How does a binder hold a patch of loops and short helices, where prolines, leucines and valines sit among exposed backbone groups? It has to cover the greasy surface without leaving buried polar atoms unpaired. The target here is a GDSL-like lipase/acylhydrolase family protein from an unclassified Rhodococcus, possibly just one domain of it, and the binder is a nanobody. All structures and binding effects below are computed, not measured.

Target: MRSLIQLEALSADTDLVTVTIGANDINLVTTAPCCLNPLPERYGTSCADAFTAGGVDQQRPLVDQVAPQWGTALDEIRAHAPNAEIVVVGYGTYTPPGGCPDRQPMWPRGADYLQNVIDSVDDAMAAQARSRAMAFVDIRTVTSGHDICADVSRAHYAGVVPAESAVPLHPTALGMQAIGAYVAEQIR

Starting nanobody: QVQLVESGGGSVQAGGSLRLSCAASGNISNFAVIGWFRQGPGKEREGVASIQRLLREIYYTDSVKGRFTISQDNAKNTIYLQMNSLKPEDTAMYFCAGIYSSYNDDGELLLRWYWGRGTQVTVSS

Co-folded model of the target and the binder:
């Protein structure tokens, strides 16, 4: 989500804009808590099953519905910074295939579902950027292996456990450094 | 900060019943997942029963299914564990715990574990 204040900071003198948008628009913030479960997967439904009940994925259509609004936001950025290079930075790899249920309280299929939703956001954002001749930087490779299941000393994203060190499911200090370096490299 | 306080533990003969309560100082509806864990003598802590509140799903470990019932009372900000047909192997320290979800001023999701101090359940033969 962006605010009017953010657009007012842009001008014809702006040479570069890097931007990441979209997570709040697709209920990602509400989807992740639905995938938390501290017990072994034995009884009940995973969030994957709940969100795909009846054979229809409930989250992918939301991404498709909202993606044009991301395009409109990019157009507004270009209008306020007409001489800038605009670079869209995607979301990264938050969980490995199968998650790590012994370390983070998500069942394997729920972790896969959540990451698939994030990947769908990245793909849709990339399409919106490319249709506007704007660069898209895919950070999934630089964050792969440094997800919420990685050792805390090497993780680029904070997990739910331990809960006290960072905002869960947000980049760690190490992650911010690695992502920032990667984006800078990709822009030239 | 949110606190979870267990009560209702005690000693009971095999075949008996106990009802554990877990009172929350914060709004219990903000827990994405809340439930009961236990740790028996010389054993690792294990999950017993939980409520996934957002999906409205209840889960039990195999050893207690059919004997234990988890429930909640939002008005009293409390969850319960009704334990029937108790066995000596149910002897453990029982903990209430859950993952609390909230939002900061920037709209970011905050997730945090909270654990109670536990209440002892002892089942004699």
């Amino acid at each position: 989500m962006r605010s009017l204040i953010q657009l007012e900071a842009l001008s014809a003198d702006t040479d570069l804009v890097t931007v990441t948008i979209g997570a709040n628009d697709i209920n990602l913030v509400t989807t992740a808590p639905c995938c938390l479960n501290p017990l072994p997967e034995r009884y009940g439904t995973s969030c994957a099953d709940a969100f795909t009940a009846g054979g229809v994925d409930q989250q992918r259509p939301l991404v498709d519905q909202v993606a044009p609004q991301w395009g409109t936001a990019l157009d507004e950025i270009r209008a306020h910074a007409p001489n800038a290079e605009i670079v869209v930075v995607g979301y990264g790899t938050y969980t490995p295939p199968g998650g790590c249920p012994d370390r983070q309280p998500m069942w394997p299929r729920g972790a896969d579902y959540l990451q698939n939703v994030i990947d769908s956001v990245d793909d849709a954002m990339a399409a919106q950027a490319r249709s506007r001749a704007m660069a898209f930087v895919d950070i999934r490779t630089v964050t792969s292996g440094h997800d919420i299941c990685a050792d805390v000393s090497r993780a680029h994203y904070a997990g739910v456990v331990p809960a006290e060190s960072a905002v869960p499911l947000h980049p760690t200090a190490l992650g911010m450094q690695a992502i920032g370096a990667y984006v800078a490299e990709q822009i030239r | 900060q949110v606190q979870l306080v267990e009560s209702g533990g005690g000693s009971v003969q095999a075949g008996g019943s106990l009802r554990l309560s877990c009172a929350a100082s914060g709004n219990i509806s903000n827990f994405a997942v809340i439930g009961w864990f236990r740790q028996g003598p010389g054993k690792e802590r294990e999950g017993v029963a939980s409520i996934q509140r957002l999906l409205r799903e209840i889960y039990y470990t195999d050893s207690v299914k059919g004997r234990f019932t988890i429930s909640q009372d939002n008005a009293k900000n409390t969850i319960y564990l009704q334990m029937n047909s108790l066995k000596p192997e149910d002897t453990a320290m029982y903990f209430c715990a859950g993952i609390y979800s909230s939002y900061n001023d920037d709209g970011e999701l905050l997730l945090r574990w909270y654990w109670g101090r536990g209440t002892q359940v002892t089942v004699s033969s």

Numbering runs sequentially along each chain, not by an antibody scheme. Every change is made in the nanobody, on the best design so far.

The first variant combines Leu109His and Arg112Gly in CDR3. Leu109 rests on the target's Val29 and Pro33, while Arg112 only grazes its Ala163 and Glu164. In this variant, the predicted bond with the target is weaker than in the starting design. No reliable binding pose emerges, and either change could be responsible.

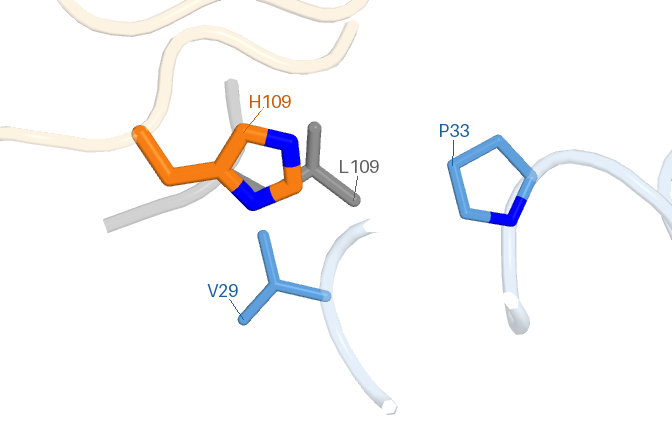
Leu109His beside target Val29 and Pro33, with the old side chain gray, the new one orange and target residues blue. Throughout, dashed lines are the polar contacts of just the one model drawn; a bond that most other predictions lack is treated as absent in the text.

Next come Leu54Phe in CDR2 and Leu111Gln in CDR3. Leu54 lies against target Pro33 and Cys34, and Leu111 against target Leu36, Val160 and Pro168. In silico, the pair should lower affinity sharply. The complex has no dependable geometry. An amide seems ill suited to those nonpolar neighbors, but the added ring may also hurt.

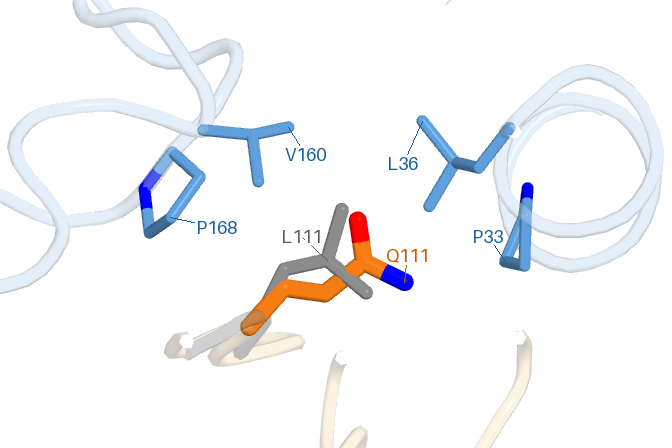
Leu111Gln, overlaid on the earlier design's pose, with target Leu36, Val160 and Pro168.

Leu109Lys alone replaces the leucine covering target Val29 and Pro33. Grafting it on loosens the predicted grip. Lysine keeps Val29 but gives up Pro33, and the binder's Tyr103, Glu108 and Leu111 each lose a contact. A charged, flexible chain probably covers this greasy spot less well.

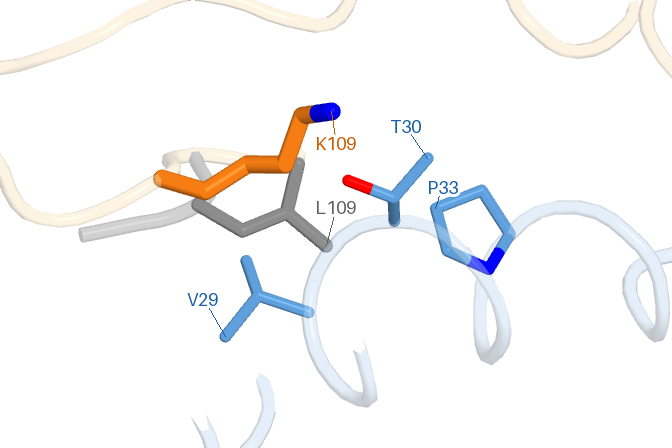
Leu109Lys near target Val29, Thr30 and Pro33.

Ser50Arg is paired with Leu54Phe, both in CDR2. The serine just brushes target Leu39, and the leucine meets target Pro33 and Cys34. Where both changes are made, computed affinity falls steeply. No trustworthy pose is found. Crowding is plausible, though Phe54 is never tested alone.

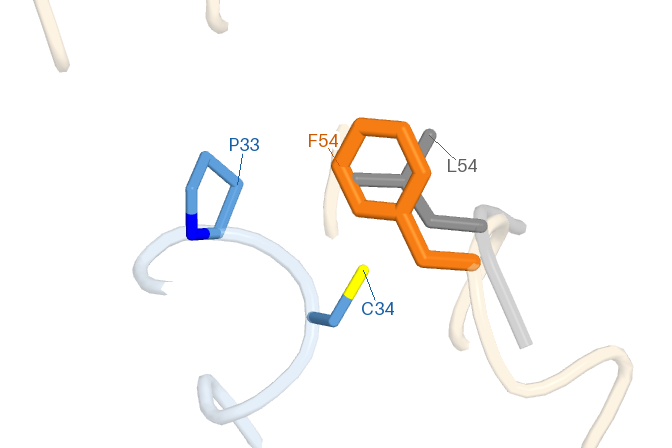
Leu54Phe, overlaid on the earlier design's pose, with target Pro33 and Cys34.

Arg112Leu removes the arginine that skims target Ala163 and Glu164. The outcome is a predicted loss of binding. Leucine makes no lasting contact with the target. Perhaps a positive charge near Glu164 helps even without close contact.

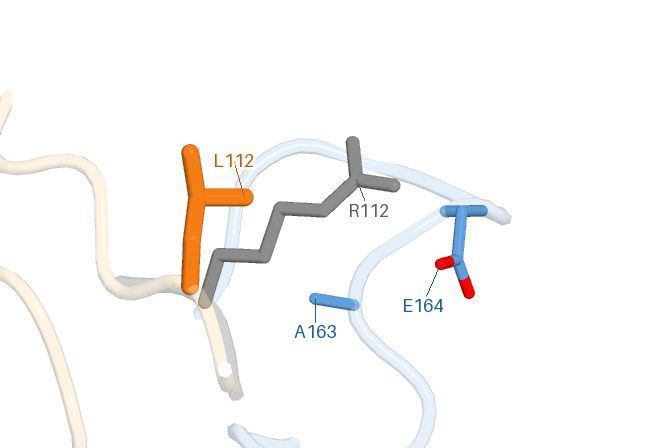
Arg112Leu near target Ala163 and Glu164.

Leu111Ile shifts the branch point of the side chain touching target Leu36, Val160 and Pro168. In this variant, the modelled bond is weaker than in the best design so far. Isoleucine reaches the same residues, but the binder's Ile99 loses target Val160 and its Glu108 loses target His170. Shape seems to matter here as well as hydrophobicity.

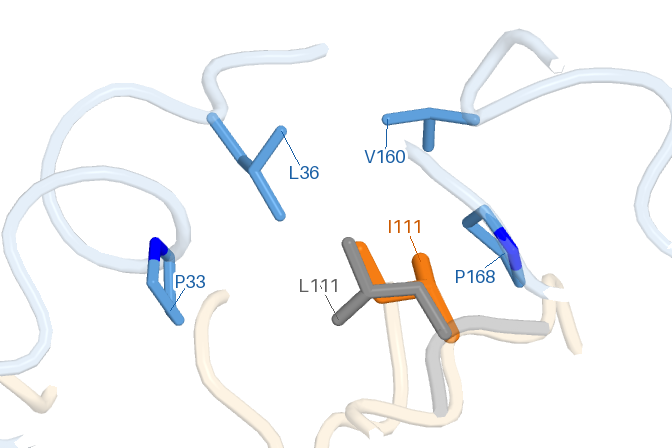
Leu111Ile among target Leu36, Val160 and Pro168.

Val33Arg changes a CDR1 valine seated on target Leu36 and Pro38. In silico, it should lower affinity drastically. The binder no longer docks convincingly, presumably because a long, charged chain cannot fit a small nonpolar space.

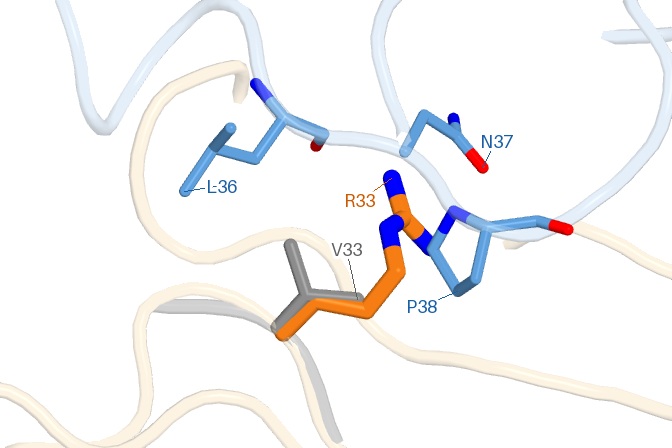
Val33Arg, overlaid on the earlier design's pose, with target Leu36, Asn37 and Pro38.

Ile99Leu and Leu111Tyr alter two CDR3 residues that share target Leu36 and Val160. Ile99 also touches target Pro105, and Leu111 target Pro168. Grafting both onto the best design so far greatly loosens its predicted grip. The pose becomes uncertain. They may disrupt a closely fitted cluster, but their effects cannot be separated.

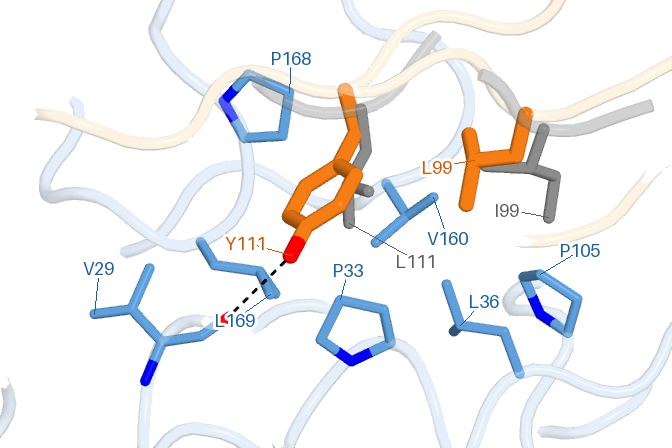
Ile99Leu and Leu111Tyr with target Leu36, Pro105, Val160 and Pro168.

Tyr59Ile replaces a CDR2 ring that touches target Asn37, Tyr43, Gly44 and Trp107 and hydrogen-bonds to the target's Thr45 backbone. Where it is made, predicted affinity climbs, and the change is kept. Isoleucine trades Asn37 for Leu39, while the binder's Glu57 takes over the backbone bond and its Phe37 also reaches Leu39. The gain may owe more to this local rearrangement than to isoleucine itself.

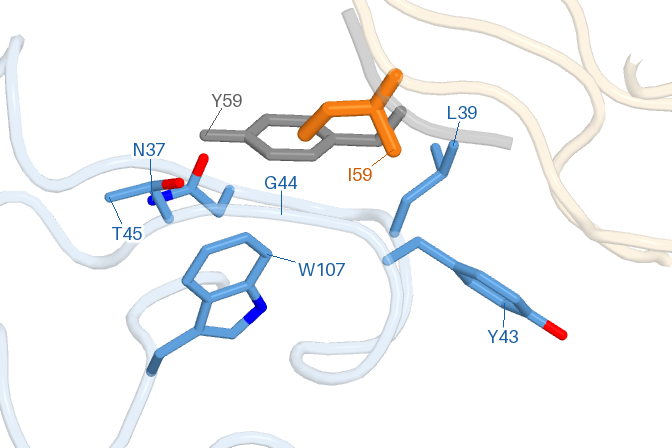
Tyr59Ile among target Leu39, Tyr43, Gly44, Thr45 and Trp107.

Ser50Asn enlarges the serine, which now sits against target Leu39. The outcome is a predicted gain in binding, so Asn50 is carried forward. It keeps Leu39 and adds a hydrogen bond to target Asn37, although the binder's Phe37 and Ile59 each shed a contact. The amide is probably just long enough to reach a polar partner.

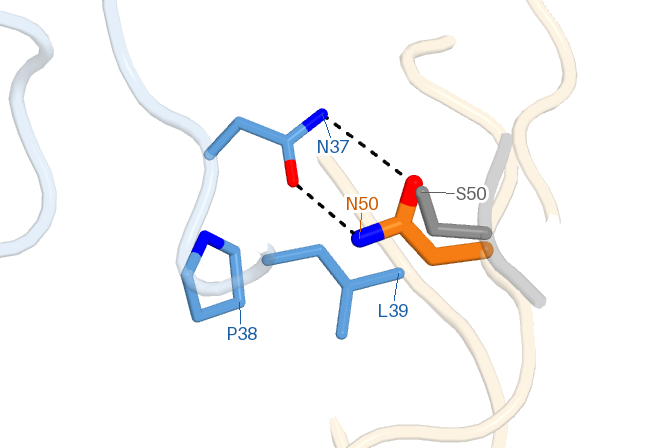
Ser50Asn beside target Asn37, Pro38 and Leu39.

Ile59Tyr puts the ring back where isoleucine touches target Leu39, Tyr43 and Trp107. In this variant, the computed bond is about as strong as in the best design so far, and Ile59 stays. Tyrosine reclaims the target's Thr45 backbone while the binder's Glu57 lets go. The two arrangements appear interchangeable with Asn50 present, so isoleucine's earlier advantage seems to depend on context.

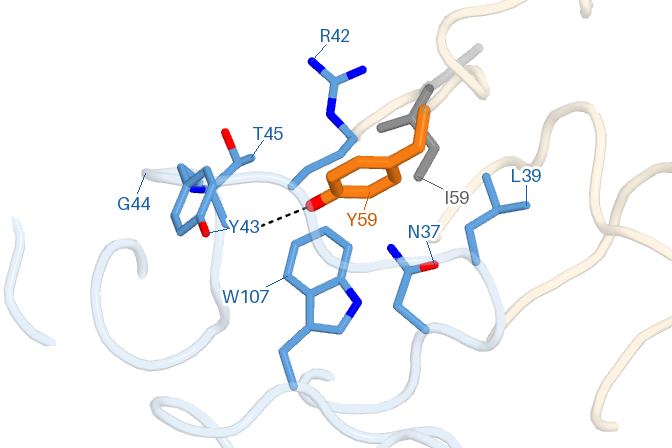
Ile59Tyr among target Asn37, Leu39, Tyr43, Thr45 and Trp107.

Tyr103Asp changes a CDR3 residue that leans on target Val29 and hydrogen-bonds to its backbone. In silico, this should not appreciably alter affinity, and it is not adopted. Aspartate hardly reaches Val29, while the binder's Ser101 picks up target Pro33. The tyrosine's contacts look dispensable.

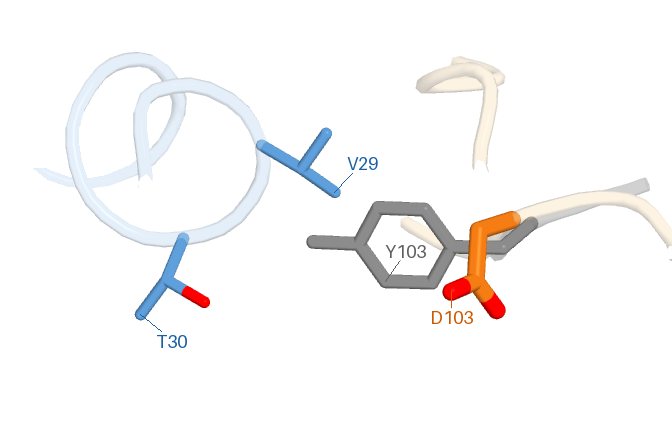
Tyr103Asp near target Val29 and Thr30.

Gln52Phe and Leu55Phe arrive together in CDR2. Gln52 hydrogen-bonds to the backbone of target Pro33, Cys34 and Leu36, and Leu55 contacts target Cys34, Cys47 and Ala50. Grafting on both rings severely loosens the modelled grip. No credible pose remains. Phenylalanine cannot supply the glutamine's hydrogen bonds, though bulk at 55 could be equally damaging.

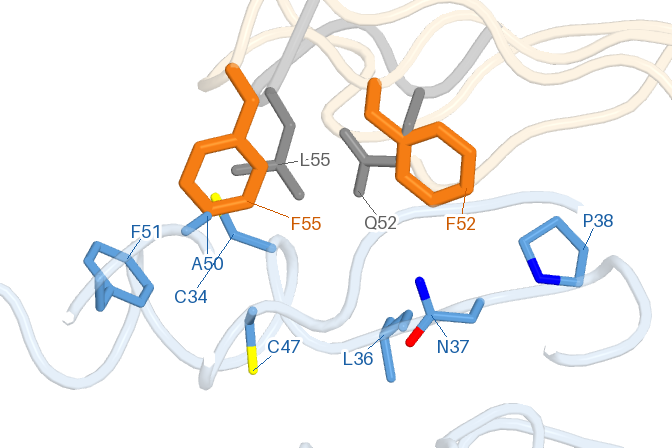
Gln52Phe and Leu55Phe with target Cys34, Leu36, Cys47 and Ala50.

Leu110Thr shortens a CDR3 side chain lying on target Val167. Where it is made, predicted affinity is essentially preserved, and Leu110 stays. Threonine scarcely meets Val167, suggesting that this contact contributes little.

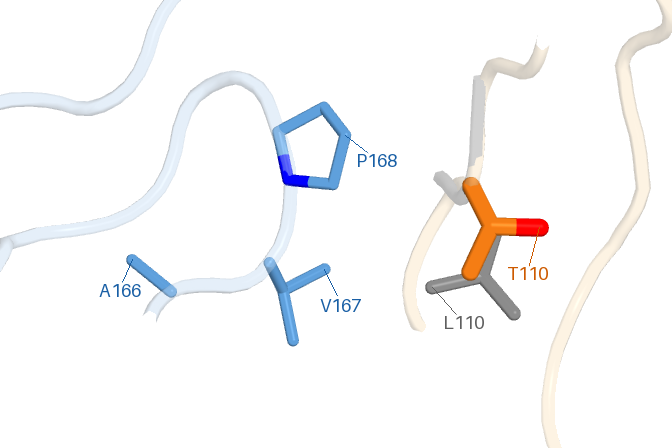
Leu110Thr near target Ala166, Val167 and Pro168.

Asn50Leu replaces the amide that bonds to target Asn37 and touches target Leu39. The outcome is a computed loss of binding. Leucine contacts target Pro38 and Leu39 but forfeits the hydrogen bond, and the binder's Gln52, Ile59 and Tyr103 lose contacts. Since the two side chains are similar in size, polarity is the likely difference.

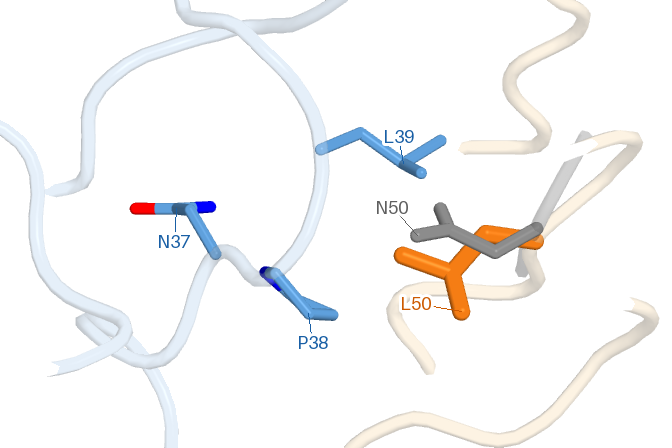
Asn50Leu beside target Asn37, Pro38 and Leu39.

Ala32Val in CDR1 comes with Glu57Gln in CDR2. Ala32 touches target Pro33, while Glu57 lies along target Gly44 and Thr45, bonding to the threonine's backbone and side chain. In this variant, the predicted bond with the target is stronger, and both changes are kept. Valine stays on Pro33, and glutamine retains everything but the side-chain bond. In CDR3, Ile99 and Leu111 gain target Val161, Arg112 gains a bond to the target's Glu164 backbone, and Tyr103 leaves target Val29. Fuller packing or removal of a charge could help, but neither change can take the credit alone.

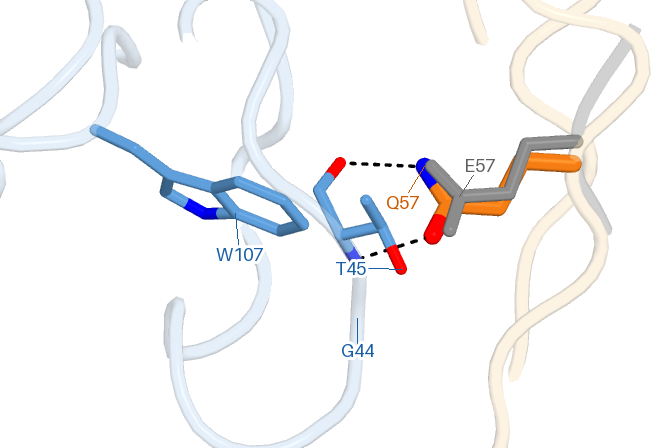
Glu57Gln beside target Gly44, Thr45 and Trp107.

Asn50Trp puts a double ring in place of the asparagine that meets target Asn37 and Leu39. In silico, it should lower affinity greatly. Tryptophan touches target Pro38 and Leu39 without bonding to Asn37, and the binder's Ile99 loses target Pro105 and Val161. Bulk probably compounds the missing hydrogen bond.

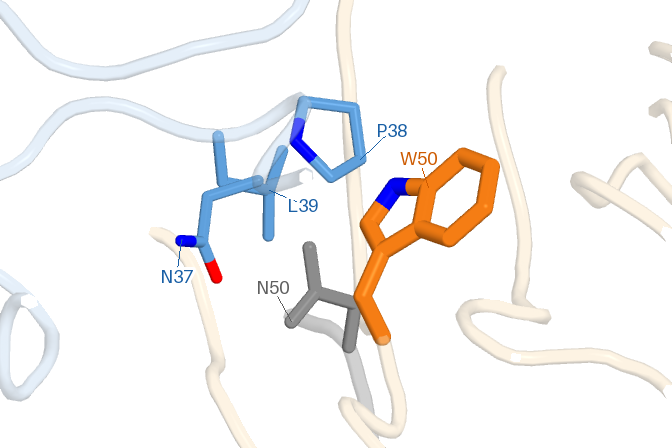
Asn50Trp beside target Asn37, Pro38 and Leu39.

Arg112Lys changes an arginine that now hydrogen-bonds to the backbone of target Glu164, Ser165 and Ala166. Grafting it on leaves the predicted grip about the same, so Arg112 stays. Lysine merely grazes target Val161, and the contacts do not explain why that costs so little. Given the earlier leucine result, positive charge may be what counts.

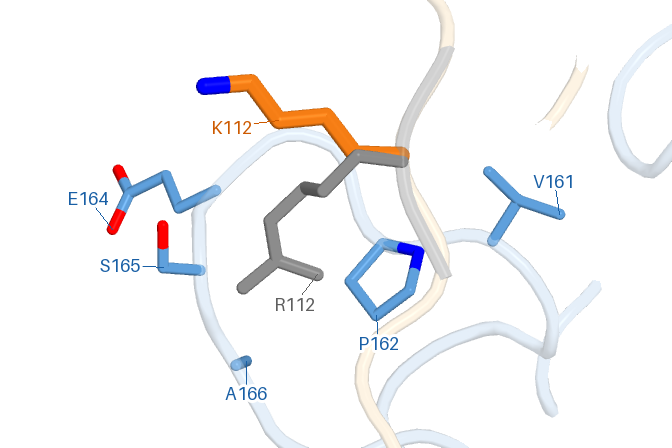
Arg112Lys near target Val161, Glu164, Ser165 and Ala166.

The best design overall carries Ala32Val, Ser50Asn, Glu57Gln and Tyr59Ile. It has a confidently modelled interface and is predicted to bind far better than the start.

Final nanobody: QVQLVESGGGSVQAGGSLRLSCAASGNISNFVVIGWFRQGPGKEREGVANIQRLLRQIIYTDSVKGRFTISQDNAKNTIYLQMNSLKPEDTAMYFCAGIYSSYNDDGELLLRWYWGRGTQVTVSS

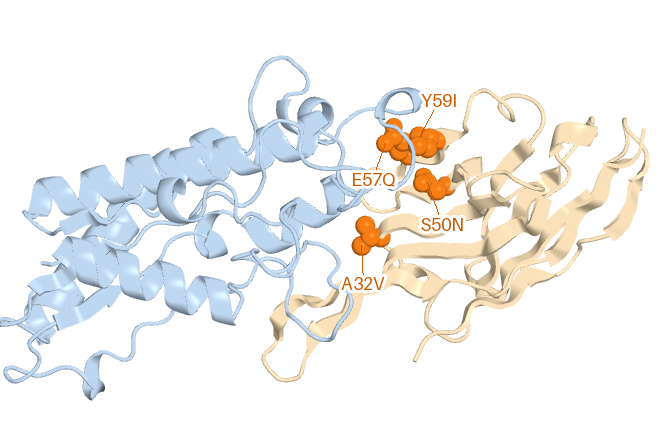
The final complex, with the target pale blue, the binder pale orange and side chains that differ from the start as orange spheres.

For this target, the predictions favor closely fitted nonpolar side chains with a few well-placed polar ones. The binder's Val33, Phe37, Ile99 and Trp113 cover the target's Leu36, Pro38 and Pro105 between them, and its Leu111 sits on target Val160, Val161 and Pro168. Binder Val32, Leu54, Leu55 and Leu109 cover the stretch from target Val29 to Cys34. Among the binder's polar residues, Asn50 pairs with target Asn37, and Gln52 and Gln57 engage the target's backbone, though Gln52 is never changed alone.

Binder position 59 accepts isoleucine or tyrosine once Asn50 is present, 112 seems to want a positive charge, and 103 and 110 tolerate smaller polar residues. The predictions argue against positive charge at 33 or 109, nonpolar or bulky residues at 50, and even isoleucine at 111. New aromatic rings at 52, 54, 55 or 111 also look risky, although they appear only in paired changes.